# Side-chain substitutions in a nanobody against an ETS domain

The target was an ETS domain-containing protein, from a family known for binding DNA. Its site combined helical residues, an exposed strand and several loops.

Target sequence: NGPIQLWQFLLDLLMNPNYCHVIAWTGDGWEFKLINPDKVAELWGRQKCKPKMNYEKLSRGLRYYYDKKIIIKTAGKRYVYRFICDMKQLVMSDSPSEL

Starting nanobody: EVQLVESGGGVVQPGGSLRLSCAASGFTLSDYIMYWYRQAAGIERELIAAIVSNTLPLYVDSVKGRFTISRDNSENTMYLQMNSLRAEDTGLYYCARRALGLLSGDLNKKNIDSWGQGTLVTVSS

In silico complex, binder last:
């Protein structure tokens, strides 16, 4: 388990009900919106011990993912992005659960 | 106390339909990724469906097009509509809740923190 990456952190927030007013799925597949992008950046900064983190810097991290085919931006919608990697496999993992 | 209670199982002929319910208490169902699993005799539980949001259901290939996962937030209940049932669908059906986590680590690891008791579906030929 290495250091958490930005895309993993965003997914963790999306899966956590405490943050539903900060970041949320839009309802179109794996598309999500940063409802409060400054708060998302603040939370990311806390995670990485980077107190000067802001949305401008976070958004540069998101643009890095475009070439890596992890996340793309939804054209024409502010703060709206989409996971394009194999998120179904991540959620539907075949790893057995012991009871 | 967190509880999940499945119901709606029964005996049905091949080609028939059943609707399973998973009533949740002690938490708000829509705040979690929820799953349906099934277990045939002598086999490990297998994941068959997940609901990430009301507009993002996911299915394994063997049930895709035949099963529909949904939820009713006002009743705090998840459903599995099963159509075109086959003998191989026979088994004990469980609903399950995915654990939350904002931890540095392996996001590929699935953590189930609550299971129901199961409801039996028998598809008899």
């Amino acid at each position: 388990n290495g250091p958490i990456q930005l895309w993993q952190f965003l997914l963790d927030l999306l899966m956590n009900p405490n943050y539903c007013h900060v970041i949320a799925w839009t309802g179109d597949g794996w598309e999500f919106k940063l409802i409060n992008p400054d708060k998302v950046a603040e939370l990311w900064g806390r995670q990485k011990c980077k107190p000067k983190m802001n949305y401008e810097k976070l958004s540069r991290g998101l643009r890095y993912y475009y070439d890596k085919k992890i996340i793309i931006k939804t054209a024409g919608k502010r703060y709206v992005y989409r996971f394009i990697c194999d998120m179904k496999q991540l959620v539907m993992s075949d790893s057995p659960s012991e009871l | 106390e967190v509880q999940l209670v499945e119901s709606g199982g029964g005996v049905v002929q091949p080609g028939g339909s059943l609707r399973l319910s998973c009533a949740a208490s002690g938490f708000t169902l829509s705040d979690y990724i929820m799953y349906w699993y099934r277990q045939a005799a002598g086999i490990e539980r297998e994941l068959i469906a997940a609901i990430v949001s009301n507009t993002l259901p996911l299915y394994v290939d063997s049930v895709k097009g035949r099963f529909t996962i949904s939820r009713d937030n006002s009743e705090n209940t998840m459903y599995l509509q099963m159509n075109s049932l086959r003998a191989e669908d026979t088994g004990l059906y469980y609903c399950a809740r995915r654990a939350l986590g904002l931890l540095s680590g392996d996001l590929n690891k699935k953590n189930i923190d609550s299971w129901g008791q199961g409801t039996l579906v028998t598809v008899s030929s």

Residues are numbered sequentially along each chain, not by an antibody scheme. Nothing was measured in a laboratory: the structures were predicted, and the model's interface score decided each outcome.

## Leu107His

In the starting nanobody, Leu107 of CDR3 lay against the target's Gln8 and Asp12. With histidine there, computed binding was essentially unchanged. The ring only grazed the target's Asp94 to Ser97, and the starting design remained the running best.

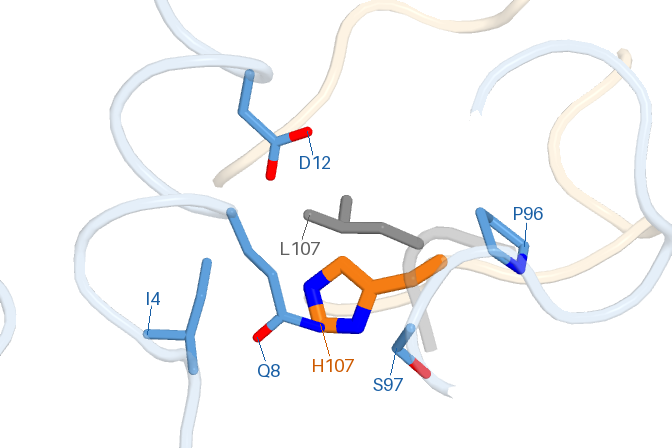
Leu107His, with the old side chain gray, the new one orange, and target residues including Gln8, Asp12 and Pro96 blue. In every panel, a dashed line is a polar contact in that particular model; the discussion ignores those that don't recur across predictions.

## Thr55Asn

Thr55 of CDR2 rested on target Gly27 and hydrogen-bonded to its backbone. The asparagine candidate was superior by the score and became the running best. Asn55 had no steady partner, but its neighbor Asn54 now met target Trp25, so the benefit may have come from a resettled loop.

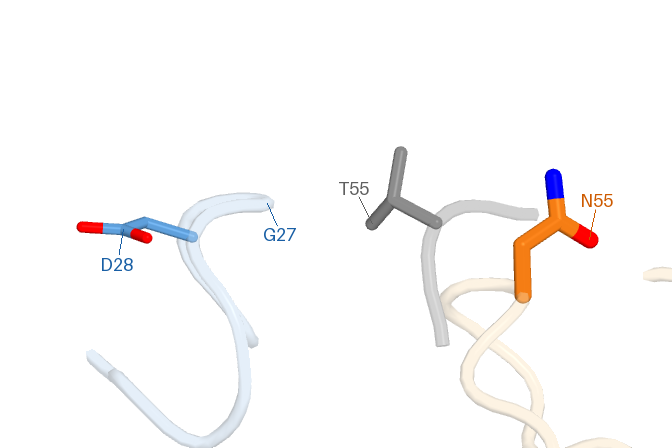
Thr55Asn beside target Gly27 and Asp28.

## Ser104Lys and Lys110Tyr

In CDR3, Ser104 brushed target Ile4 and Lys110 leaned on target Met92. Replacing both left the score level, and neither substitution was kept. Lys104 found no lasting contact, while Tyr110 met target Asp94, apparently an even exchange.

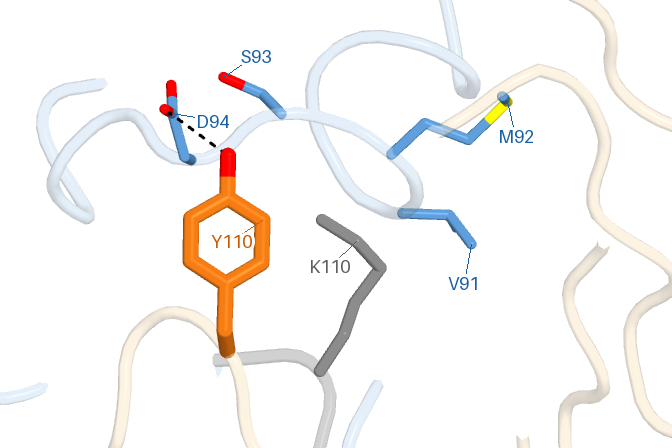
Lys110Tyr alongside target Val91 to Asp94.

## Leu58Ala

Leu58 of CDR2 sat among the target's Trp30, Lys88, Val91 and Met92. Computed binding went down sharply with alanine. The nanobody could no longer be placed reliably, probably because a methyl group could not cover this largely nonpolar patch.

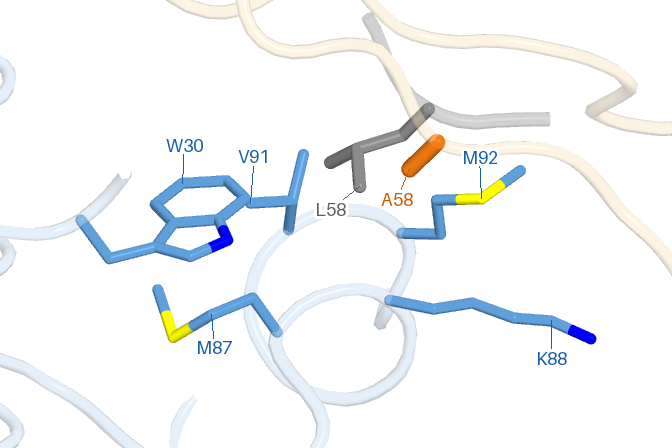
Leu58Ala amid target Trp30, Met87, Lys88, Val91 and Met92.

## Asn54Glu

Asn54 of CDR2 touched target Trp25. Glutamate made the candidate inferior by the score. It held no steady contact, and binder Lys64 came close to the like-charged target Lys88. A carboxylate, costly to strip of water, plausibly suited the aromatic surface less than a neutral amide.

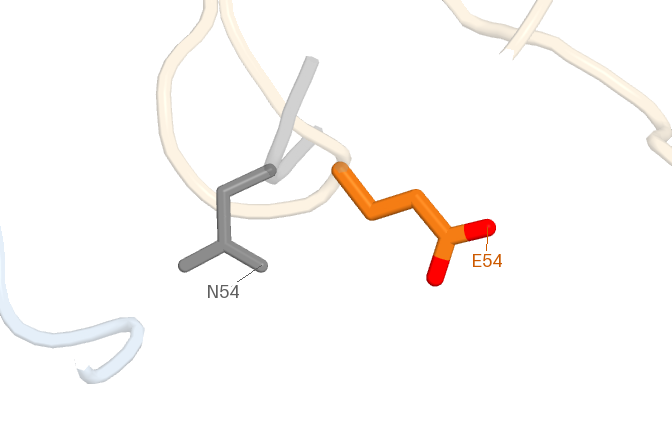
Asn54Glu, with the old binder overlaid on the new pose and no target residue near enough to draw.

## Asn54Gln and Leu56Val

This candidate altered both Asn54, next to target Trp25, and Leu56, which covered target Gly29 and Trp30. It proved far inferior by the score and yielded no dependable pose. A longer amide and a shorter, beta-branched residue may have disturbed the fit of CDR2, but their effects could not be separated.

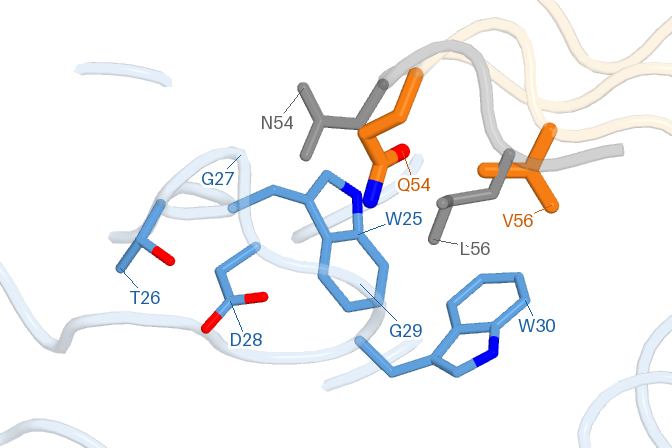
Asn54Gln and Leu56Val facing target Trp25 to Trp30.

## Leu56Ala and Leu103Tyr

Leu56 lay over target Gly29 and Trp30, while Leu103 of CDR3 nestled against target Phe9, Asp12, Leu13 and Tyr19. The paired substitutions sent computed binding down. Ala56 scarcely reached Trp30, and Tyr103 touched target Phe9 and Gln47. Lost hydrophobic packing at either position could have been responsible.

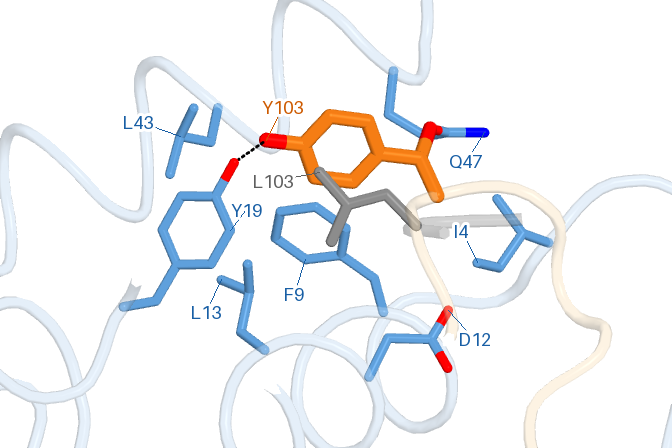
Leu103Tyr among target residues including Phe9, Leu13, Tyr19 and Gln47.

## Asp106Ser

Asp106 of CDR3 had no stable partner in the running best. Serine made no appreciable difference to the score and was not retained. It merely skimmed target Asp12, consistent with a peripheral position.

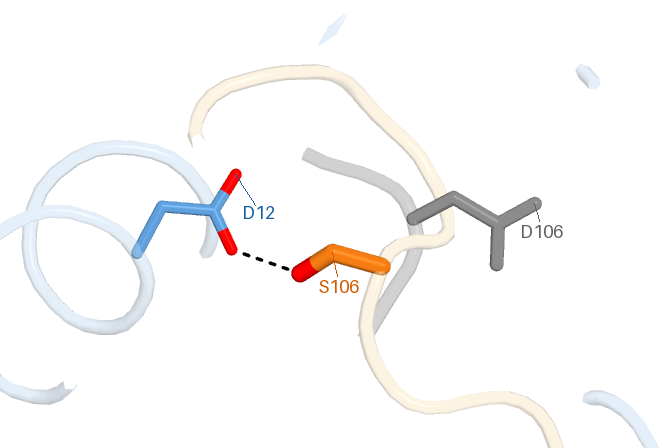
Asp106Ser near target Asp12.

## Asn55Thr and Leu100Tyr

Asn55 lacked a steady contact, whereas Leu100 of CDR3 rested on target Asn16 and Pro17. By the score, the double substitution was inferior. Tyr100 kept both partners and Thr55 regained its hydrogen bond to target Gly27. However, binder Asn54 left target Trp25, and binder Asp61 lost its salt bridge to target Lys88. Undoing the earlier gain at position 55 could explain the decline, leaving the tyrosine's effect unknown.

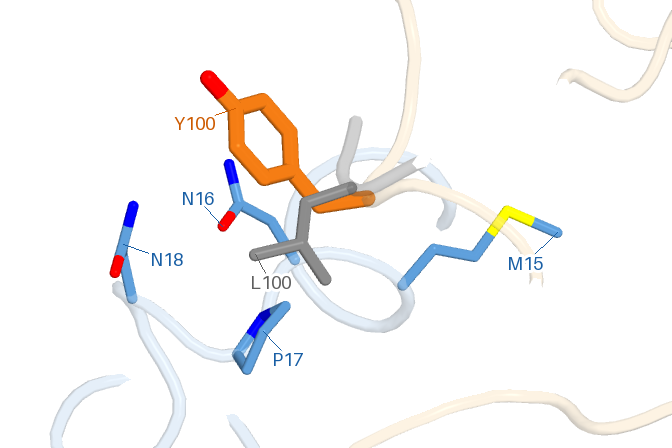
Leu100Tyr next to target Met15 to Asn18.

## Leu58Val

Leu58, seated on target Trp30, Lys88, Val91 and Met92, was shortened by one carbon. Computed binding went down, though less than with alanine. Val58 kept those partners and added target Met87, while binder Leu100 lost target Pro17. The order of leucine, valine and alanine suggested that filling the patch mattered more than simply touching it.

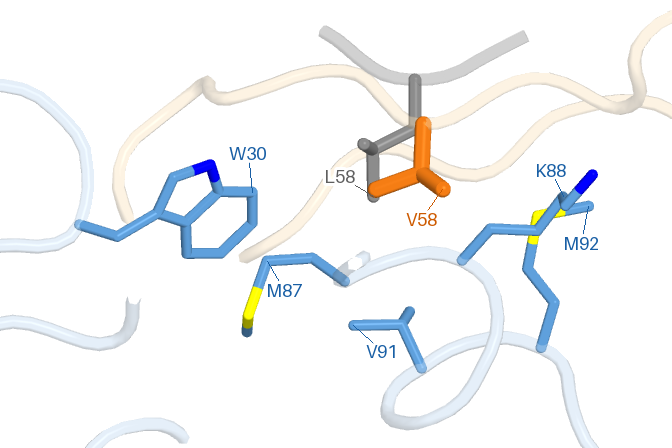
Leu58Val amid target Trp30, Met87, Lys88, Val91 and Met92.

## Lys110Tyr

Lys110, in contact with target Met92, was now changed to tyrosine alone. The candidate scored on a par with the running best and was set aside. Its ring made only glancing contact with target Ser93, Asp94 and Ser97, probably burying too little surface to help.

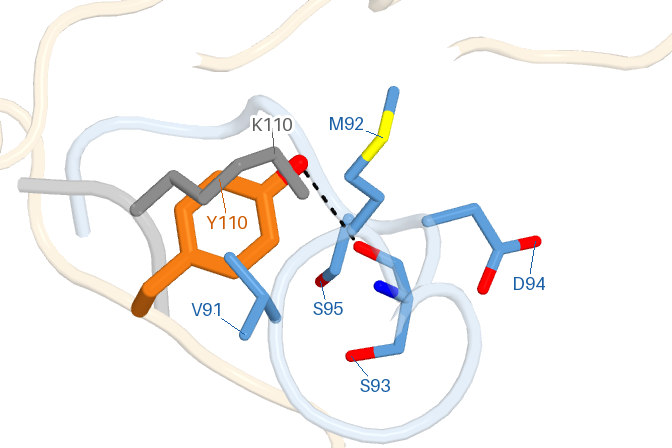
Lys110Tyr beside target Val91 to Ser95.

## Lys110Met

The same lysine, lying on target Met92, was next replaced by methionine. Computed binding went up, and the substitution joined Thr55Asn in the running best. Met110 only brushed target Val91, Met92 and Asp94, while binder Leu58 gained target Met87 and binder Arg98 gained target Met15. Tyrosine had also removed the charge, so a flexible nonpolar chain may have been what let the surroundings settle.

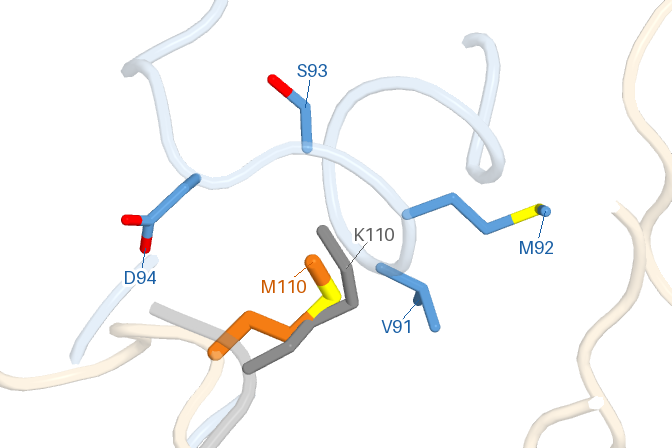
Lys110Met beside target Val91 to Asp94.

## Leu58Ala and Met110Arg

Leu58 now engaged target Trp30, Met87, Lys88, Val91 and Met92, with Met110 lightly touching the target loop around Met92. This pair of substitutions was far inferior by the score, and no trustworthy pose emerged. Leu58Ala had done as much alone, so little could be learned about arginine.

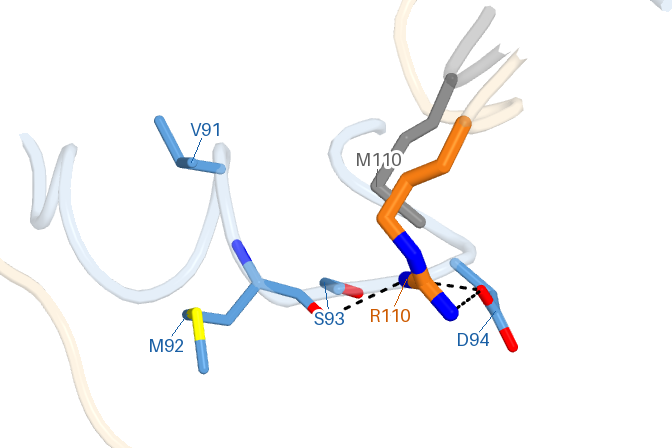
Met110Arg near target Val91 to Asp94.

## Val52Leu

Val52 of CDR2 fitted against target Trp30 and Val91. Enlarging it to leucine brought computed binding down. The partners stayed the same, so the contacts did not explain the loss, although crowding was possible.

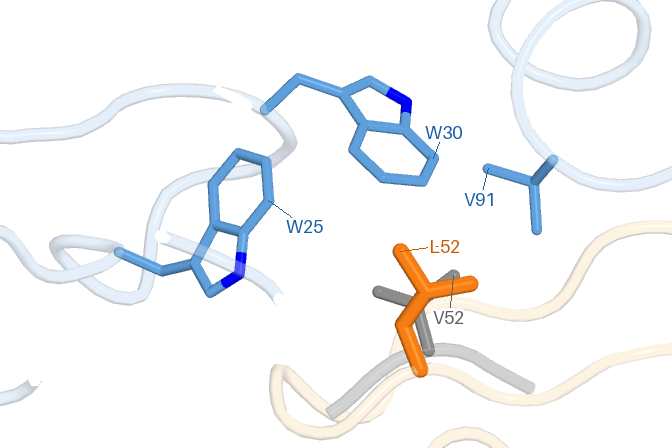
Val52Leu with target Trp25, Trp30 and Val91.

## Asp31Phe and Asp106Ser

Asp31 of CDR1 lay against target Pro17, and Asp106 just reached target Asn1. The resulting candidate was inferior by the score. Phe31 stayed on Pro17 and Ser106 had no regular partner. Packing shifted elsewhere, with binder Ile33, Ala50 and Leu58 each losing a contact as other residues gained some. The earlier neutrality of Asp106Ser cast suspicion on the bulky phenylalanine, which was never tested alone.

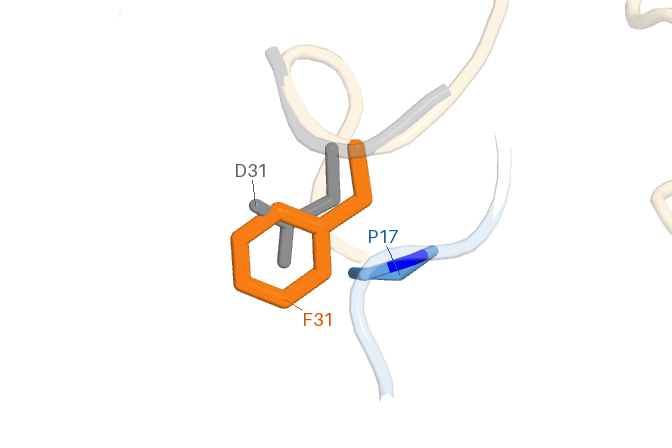
Asp31Phe beside target Pro17.

## Leu56Pro and Leu107His

Leu56 covered target Gly29 and Trp30, and Leu107 now touched target Ile4, Asp12 and Gln47. Superior by the score, this candidate became the running best with both substitutions. Pro56 preserved its contacts, whereas His107 kept only Ile4. Binder Asn55 came to lie on target Trp25 and Trp30 as Asn54 left Trp25. Proline may have stiffened CDR2 in a favorable shape, but Leu107His had been neutral only in an earlier background, so the credit remained uncertain.

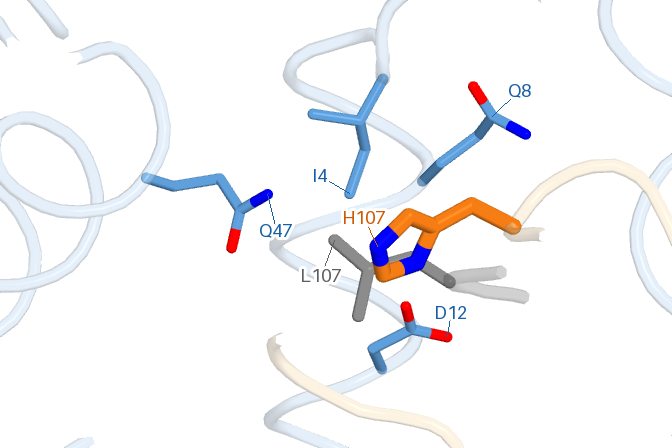
Leu107His with target Ile4, Gln8, Asp12 and Gln47.

## Leu100Glu

Leu100 still rested on target Asn16 and Pro17. With glutamate in its place, computed binding went down. Glu100 only grazed Asn16, and binder Leu102 lost target Leu13 and Tyr19. A charged group was probably a poor replacement for leucine against the nonpolar proline ring.

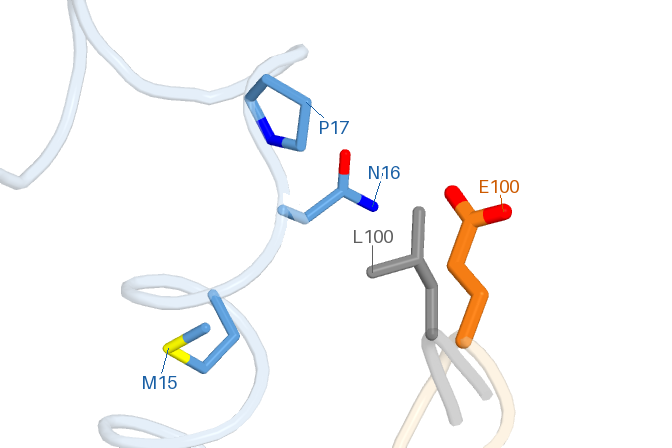
Leu100Glu near target Met15, Asn16 and Pro17.

## Thr55Asn, Leu56Pro, Leu107His and Lys110Met together

The best design overall carried these four substitutions. It was far superior to the start by the score, and its interface was predicted with confidence.

Final nanobody: EVQLVESGGGVVQPGGSLRLSCAASGFTLSDYIMYWYRQAAGIERELIAAIVSNNPPLYVDSVKGRFTISRDNSENTMYLQMNSLRAEDTGLYYCARRALGLLSGDHNKMNIDSWGQGTLVTVSS

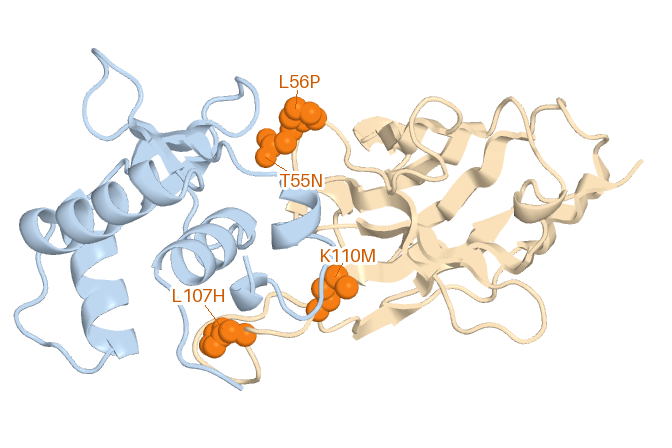
The final complex, with the target pale blue, the binder pale orange and the substituted side chains as orange spheres.

## What the predictions favored

The modelled interface relied heavily on CDR2 meeting the target's hydrophobic surface around Trp25, Trp30 and Val91. In the binder, the predictions favored leucine over smaller residues at 58, compact valine at 52, asparagines at 54 and 55, and proline at 56 in company with His107.

In CDR3, they favored leucine at 100, against target Pro17, and flexible, nonpolar methionine at 110, beside target Met92. Binder Leu102, never varied, covered target Phe9, Leu13 and Tyr19. Polar links, also untested, completed the final model: binder Tyr35 and Arg98 hydrogen-bonded to the backbone of target Val91, binder Asn108 bonded to target Gln8, and binder Asp61 formed a salt bridge with target Lys88.

The predictions argued against shrinking binder position 58, enlarging 52, or placing glutamate at 54 or 100. Valine or alanine at 56, glutamine at 54, and aromatic rings at 31, 100 or 103 also warranted caution, although each appeared only in a paired substitution.